The starting design is a 118-residue nanobody set against a BON domain-containing protein from Phenylobacterium. The structures and outcomes that follow all come from computation, so they are plausible predictions that no experiment has checked.

Target sequence: MPELAIYPISDLRIRVEVQDRLRHTPGLDASDIEVKVDHCEVRLGGVVWSDADALRAVAVAVAVDGVKRVKNTLLVQAKRGGMGTGFLAP

Starting nanobody: QVQLVEYGGGSVQAGGYLRLSCVASGSTSNIHIMGWYRQAPGKERELVASISDGGIPVYADSVKGRFTISRDNAKNTVYLQMNSLKPEDTAVYYCAAFVLLDTYEAYWGQGTQVTVSS

Predicted starting complex, target first:
Amino acid sequence: MPELAIYPISDLRIRVEVQDRLRHTPGLDASDIEVKVDHCEVRLGGVVWSDADALRAVAVAVAVDGVKRVKNTLLVQAKRGGMGTGFLAP
Amino acid sequence: QVQLVEYGGGSVQAGGYLRLSCVASGSTSNIHIMGWYRQAPGKERELVASISDGGIPVYADSVKGRFTISRDNAKNTVYLQMNSLKPEDTAVYYCAAFVLLDTYEAYWGQGTQVTVSS
């Protein structure tokens, strides 16, 4: 068989690998990040706590083998559970 | 449709420094993020540093305080200043550009070797 017949990269493998790399990214709270994959497009959803964290999540996802595109739908919010979140002030 | 060329790789002794640059050409109008990844033999490609067109940098923990990323948007060029180099920094360094329309699509350079000897 030619080398092109090796296993095609599946959306499931991509999703698991993106999730795993995000969880093991130092300094990134990935607990509220949702990962969906469809036809090698990764969609990042949910919540992060800074623009730098959103950028880090995208930078991790694009490096996974087989990823064609990354859709960033992350919401950037102030620190969860702390002051300055939402419209309720202390 | 984006081509990336890395410059500045080479060999240096531990404790030394190198500066990498990467120039993007082609369809460059929507490059939102530029960055550097590295791959040592037998290891997965890992993020070293990236920087948005607004100047927001991201660093791997292993390089924080030693490496500095910067970019010149007008020249579509990204730079990586690597100080206090260690043998574990030895890898092929790849430039990346992430074009944003509706989604991010990544473009990669061919890589430049960095070798740090003790």

Residues are numbered sequentially along each chain, without an antibody numbering scheme.

The nanobody lies along a target helix bearing A52, L55, R56, V58, A59, V62 and A63. It covers this largely nonpolar surface with I33 from CDR1, I56 and V58 from CDR2, F98 from CDR3, and the framework residues Y37, L47 and W108. CDR3 also runs beside a target strand, where binder Y104 forms a backbone hydrogen bond with target V70 and binder D102 makes a salt bridge with target K71. Elsewhere, framework E44 pairs with target R21.

## Candidate 1: P57Q

With P57Q, the nanobody's association with the target is predicted to improve. This CDR2 position only grazes target A52, whether it holds proline or glutamine, so the contacts do not explain the gain. Removing proline's rigid ring may let the neighbouring binder residues I56 and V58 settle more comfortably. The mutation is carried forward.

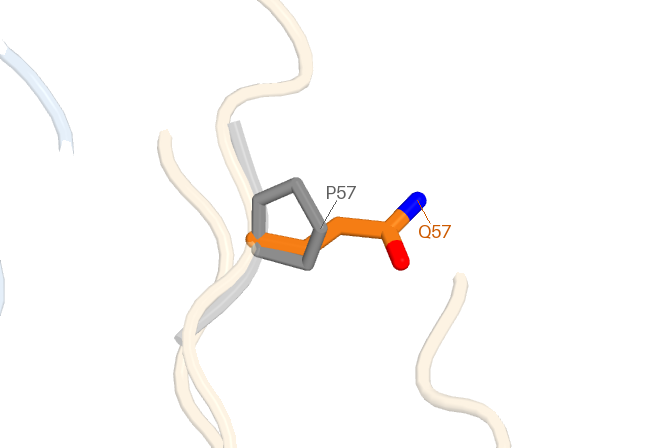
P57Q, with the old side chain in gray and the new in orange; target residues are blue in these close-ups, though none is near enough to appear here. Each close-up shows one of several predicted models, with close polar atoms joined by dashes; the text follows the consensus of the predictions, so the two can differ.

## Candidate 2: E105I

The E105I mutant shows enhanced predicted binding over the best design so far. In CDR3, both the glutamate and the isoleucine sit at the fringe of target K68 and R69. An acid might seem the natural partner for these basic residues, but it forms no salt bridge with them. Isoleucine favors extended backbones and could steady this stretch beside the target strand, though the unchanged contacts leave the cause open. E105I is kept.

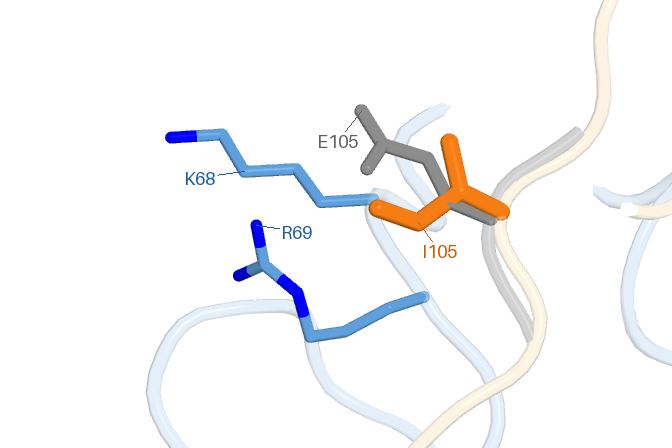
E105I beside target K68 and R69.

## Candidate 3: Y104R

For Y104R, the computed consequence is a large loss in complex formation. In the best design so far, this CDR3 tyrosine rests against target V58 and L88 while its backbone bonds to target V70. With arginine, the nanobody cannot be placed reliably on the target. A positive charge is probably unwelcome among these nonpolar side chains, and the tyrosine stays.

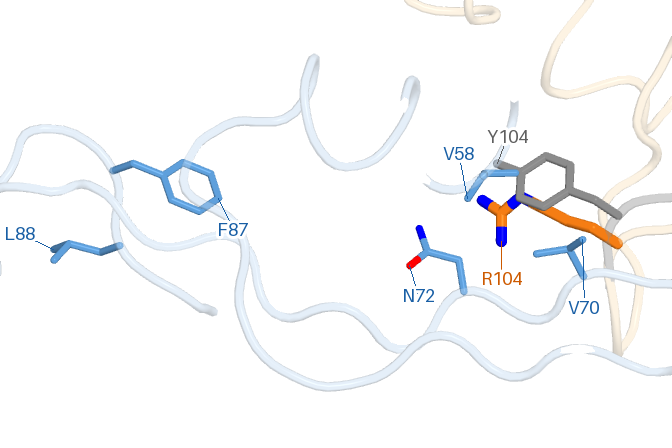
Y104R with target V58, V70, N72, F87 and L88.

## Candidate 4: Y104I

The Y104I variant's affinity is estimated to be close to that of the best design so far. Isoleucine preserves the backbone bond to target V70 and the contact with target V58. It trades target L88 for side-chain contact with V70, which binder T103 stops touching. The site seems to need nonpolar character more than an aromatic ring, but with no gain the mutation is set aside.

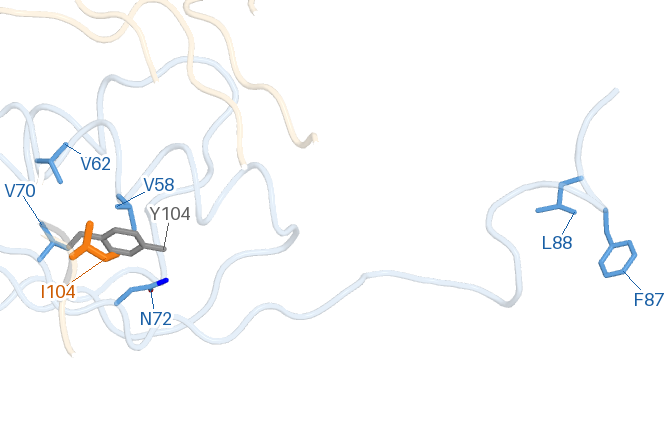
Y104I with target V58, V62, V70, N72, F87 and L88.

## Candidate 5: S50K

With S50K, the modelled association deteriorates sharply. The small CDR2 serine lies against L55 on the target helix, whereas the lysine variant finds no dependable binding arrangement. A long, charged side chain likely has neither room nor a partner here. Serine is retained.

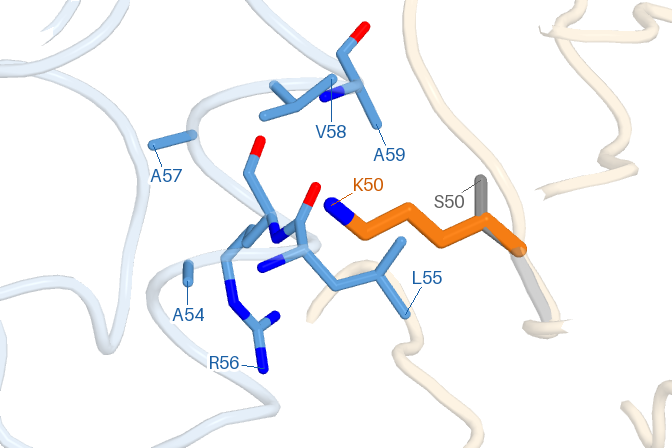
The S50K variant laid onto the earlier design's pose, with target residues A54 through A59.

## Candidate 6: S52W

Mutating S52 to tryptophan greatly diminishes predicted binding. This CDR2 serine touches F87 in a target loop, while the tryptophan meets target D51 instead. The large, rigid ring may be hard to accommodate, and an aspartate offers it little hydrophobic surface. S52W is dropped.

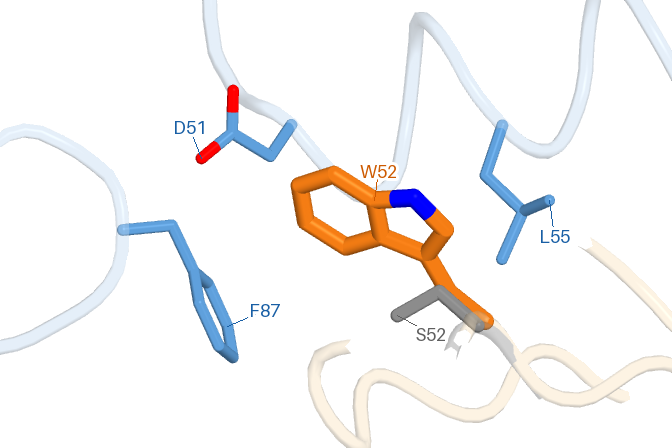
S52W with target D51, L55 and F87.

## Candidate 7: S52I

S52I brings a predicted loss in complex formation, milder than with tryptophan. Isoleucine exchanges the serine's contact with target F87 for one with target L55, and binder S50 loses its own contact with that leucine. The new hydrophobic pairing looks attractive, but the branched side chain may disturb the fit around it. The design keeps S52.

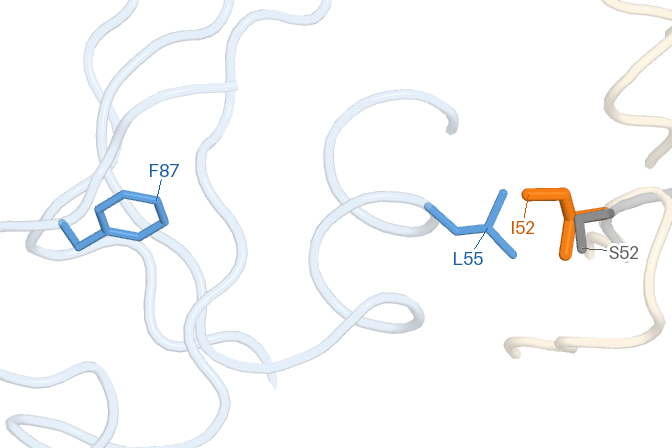
S52I with target L55 and F87.

## Candidate 8: I56T

Estimated affinity for the I56T variant is about level with the best design so far. The CDR2 isoleucine spans target D51, A52, L55 and F87, and threonine keeps all of these except F87. Its similar branched shape apparently covers the helix well enough, which suggests that reaching F87 matters little. I56T is not adopted.

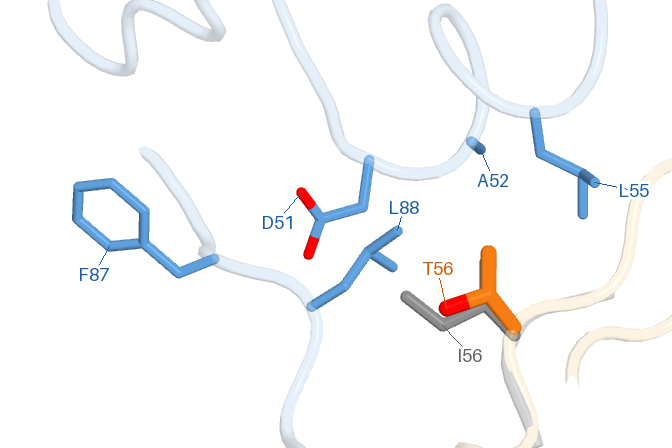
I56T with target D51, A52, L55, F87 and L88.

## Candidate 9: Y104D

With Y104D, the association is expected to weaken severely. Aspartate maintains the backbone bond to target V70 but gives up the tyrosine's contacts with target V58 and L88. Binder T103 also loses target R69 and V70, and binder Y59 loses its hydrogen bond to target R56. Since isoleucine is tolerated and both charges fare badly, backbone pairing here seems to need the support of a hydrophobic side chain. Y104 remains.

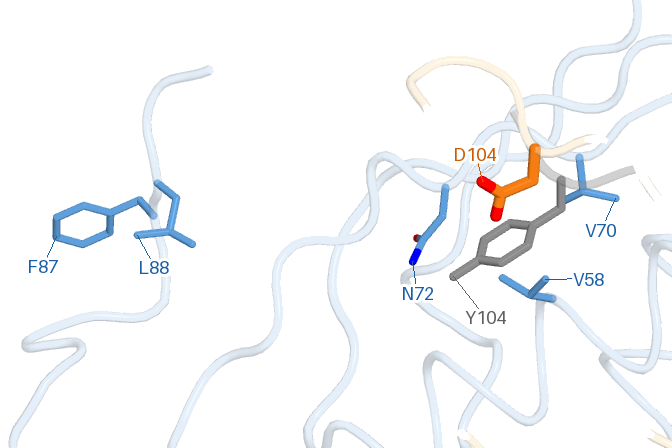
Y104D with target V58, V70, N72, F87 and L88.

## Candidate 10: S52E

In the S52E mutant, predicted binding is preserved. Like isoleucine, glutamate touches target L55 in place of F87, so that exchange alone cannot explain the earlier loss. Glutamate is flexible and can turn its polar end toward water, perhaps avoiding the difficulties of a rigid or branched hydrophobic group. It offers no advantage over serine and is left out.

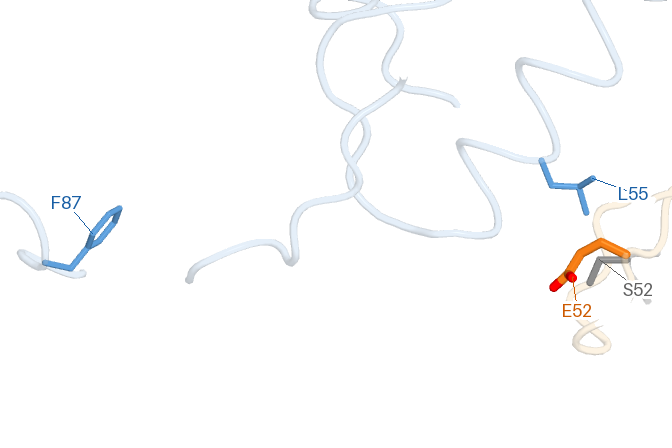
S52E with target L55 and F87.

## Candidate 11: F98L

The computed effect of F98L on complex formation is a gain. The CDR3 phenylalanine presses on A59 and V62 of the target helix, while leucine keeps only V62. Binder S50 also eases away from target L55. Fewer contacts do not in themselves explain an improvement, but a smaller aliphatic side chain may fit the helix with less crowding. F98L joins P57Q and E105I.

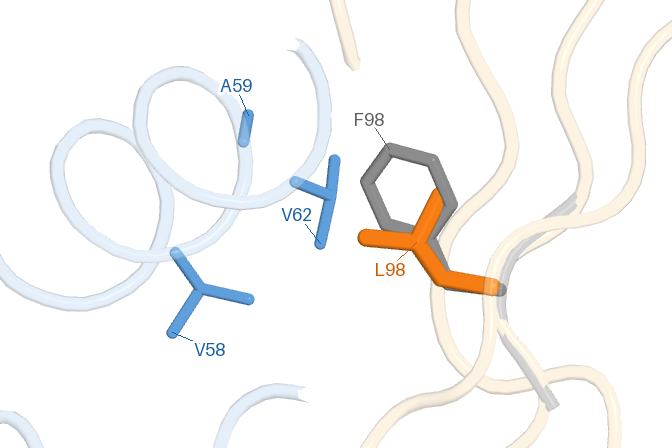
F98L with target V58, A59 and V62.

## Candidate 12: D102N

The D102N variant is estimated to bind about as tightly as the best design so far, which now includes L98. The CDR3 aspartate's salt bridge to target K71 gives way to a hydrogen bond with the same residue, involving the backbone. A neutral polar group appears sufficient, perhaps because charge pairs near water often contribute little. The aspartate is kept.

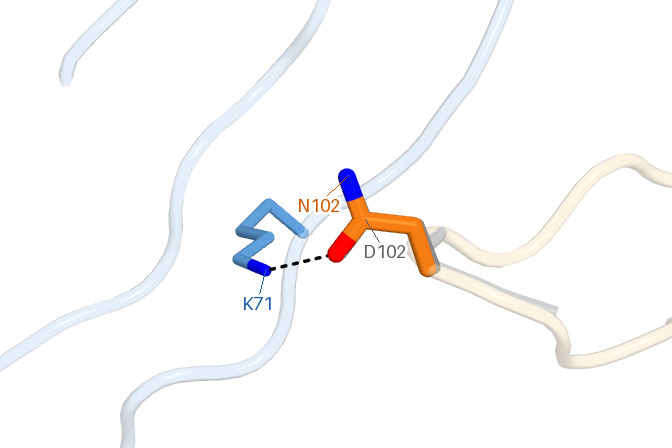
D102N beside target K71.

## Candidate 13: S50W

With S50W, the predicted association falls off steeply. Serine now only brushes target L55 and A59. Tryptophan lies against both and reaches target V58 as well, but the binder's own V58 loses contact with target L55. The ring probably acts as a wedge, making contacts at the expense of the surrounding fit. The mutation is discarded.

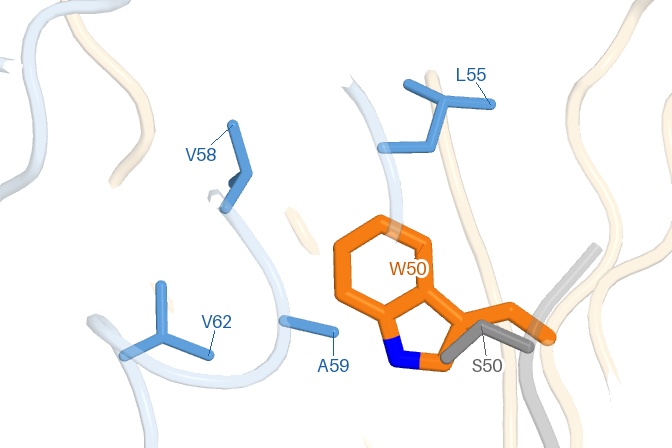
S50W with target L55, V58, A59 and V62.

## Candidate 14: S50R

The S50R mutant has much diminished binding in the prediction. Serine's light contact with target L55 and A59 is replaced by a complex too uncertain to interpret. Lysine, tryptophan and arginine differ in chemistry but are all large, so limited space is the simplest explanation for their shared outcome. S50 stays.

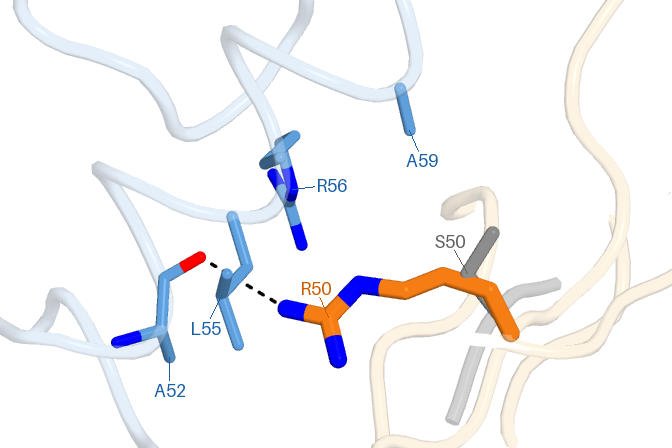
S50R with target A52, L55, R56 and A59.

## Candidate 15: T103A

T103A makes no clear difference to modelled complex formation. The CDR3 threonine lies along target R69, V70 and K71. Alanine still meets R69 and K71, and binder Y104 picks up side-chain contact with V70. The threonine's hydroxyl and branching therefore seem dispensable, although nothing is gained and T103 is retained.

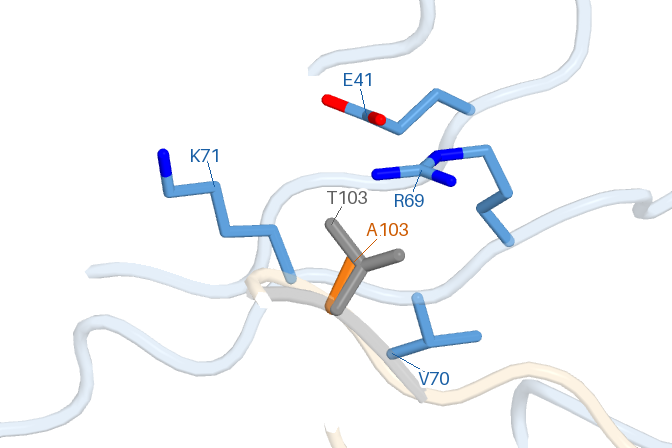
T103A with target E41, R69, V70 and K71.

## Candidate 16: I105V

The estimated affinity of the I105V variant matches that of the best design so far. Isoleucine at this stage rests on target R69, while the shorter valine only skims target K68 and R69. Both side chains are branched and favor extended backbones, which fits the idea that local shape matters more here than direct contact. I105 stays in place.

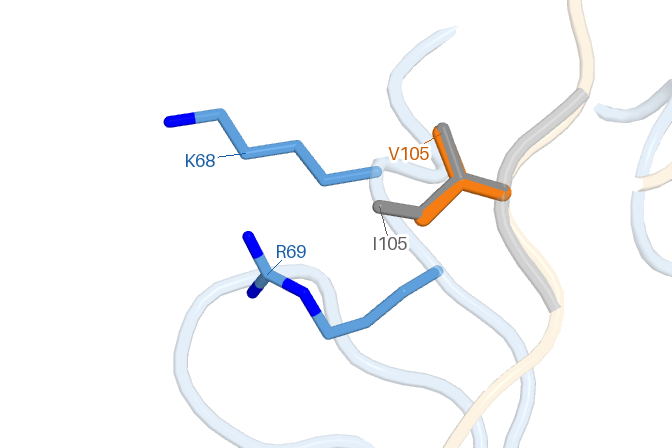
I105V beside target K68 and R69.

## Candidate 17: Y59S

With Y59S, the computed association holds. This CDR2 residue hydrogen bonds to target R56 through the backbone, and the bond persists with serine. The aromatic ring thus appears to add little to the interface. The mutation is not carried forward.

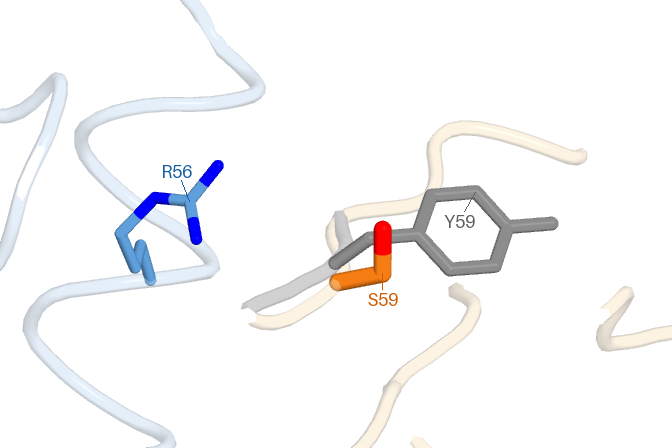
Y59S beside target R56.

## Candidate 18: I33V

Mutating I33 to valine leaves predicted binding intact. Either side chain at this CDR1 position nestles against target L55, so a slightly shorter hydrophobic group seems enough to cover the leucine. The design keeps I33.

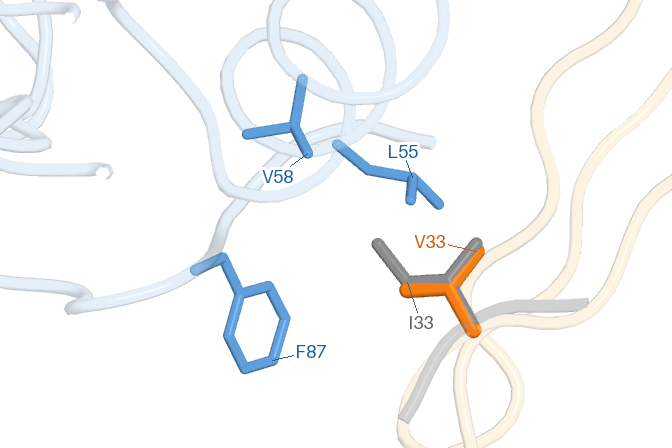
I33V with target L55, V58 and F87.

## Candidate 19: L98M

For L98M, the prediction is no real change in complex formation. Methionine takes over the leucine's contact with target V62. Both are nonpolar and lack phenylalanine's broad ring, consistent with a preference for a medium-sized side chain against this part of the helix. Leucine is retained.

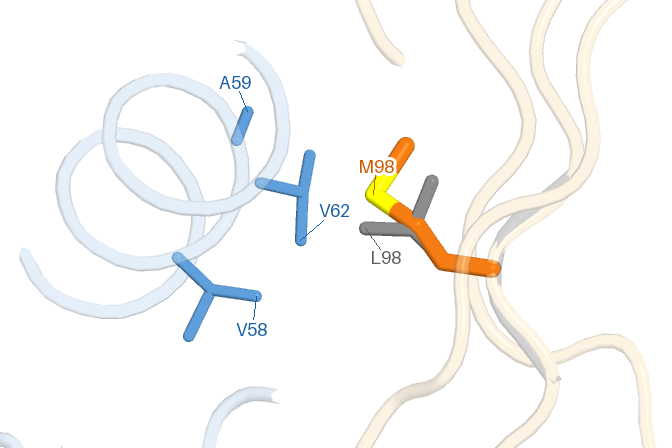
L98M with target V58, A59 and V62.

## What the target wants from a binder

The best design overall combines P57Q, E105I and F98L. It is predicted to bind far better than the starting nanobody, and its interface is modelled with confidence.

Final sequence: QVQLVEYGGGSVQAGGYLRLSCVASGSTSNIHIMGWYRQAPGKERELVASISDGGIQVYADSVKGRFTISRDNAKNTVYLQMNSLKPEDTAVYYCAALVLLDTYIAYWGQGTQVTVSS

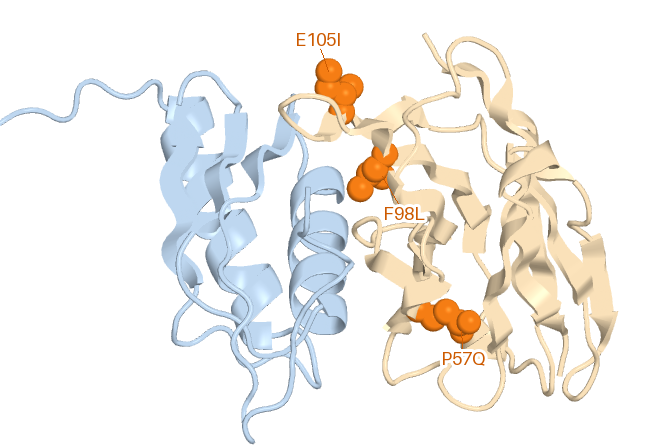
The whole final complex, with the target in pale blue, the binder in pale orange and the side chains that differ from the start as orange spheres.

The predictions favor a close, nonpolar fit over the target helix. Binder I33, I56 and V58 gather around target L55, while binder Y37, L47, L98, A106 and W108 cover target A59, V62 and A63. At binder position 98, leucine is preferred to phenylalanine, and methionine does about as well. Valine suffices at 33 and threonine at 56. The framework contacts, including the salt bridge from binder E44 to target R21, are never varied, so their importance is untested.

Along the target strand, the predictions favor keeping the backbone bond from binder position 104 to target V70, supported by tyrosine or isoleucine against target V58. The binder's nearby positions are more forgiving, with asparagine accepted at 102 and alanine at 103. Isoleucine at 105 and glutamine at 57 are preferred to the original residues, though neither preference is explained by a new contact.

The changes to avoid, according to the predictions, are a charge at binder position 104, a large side chain at 50, and a bulky or branched hydrophobic one at 52. Serine suits both 50 and 52, where added bulk can create contacts and still leave a weaker predicted complex.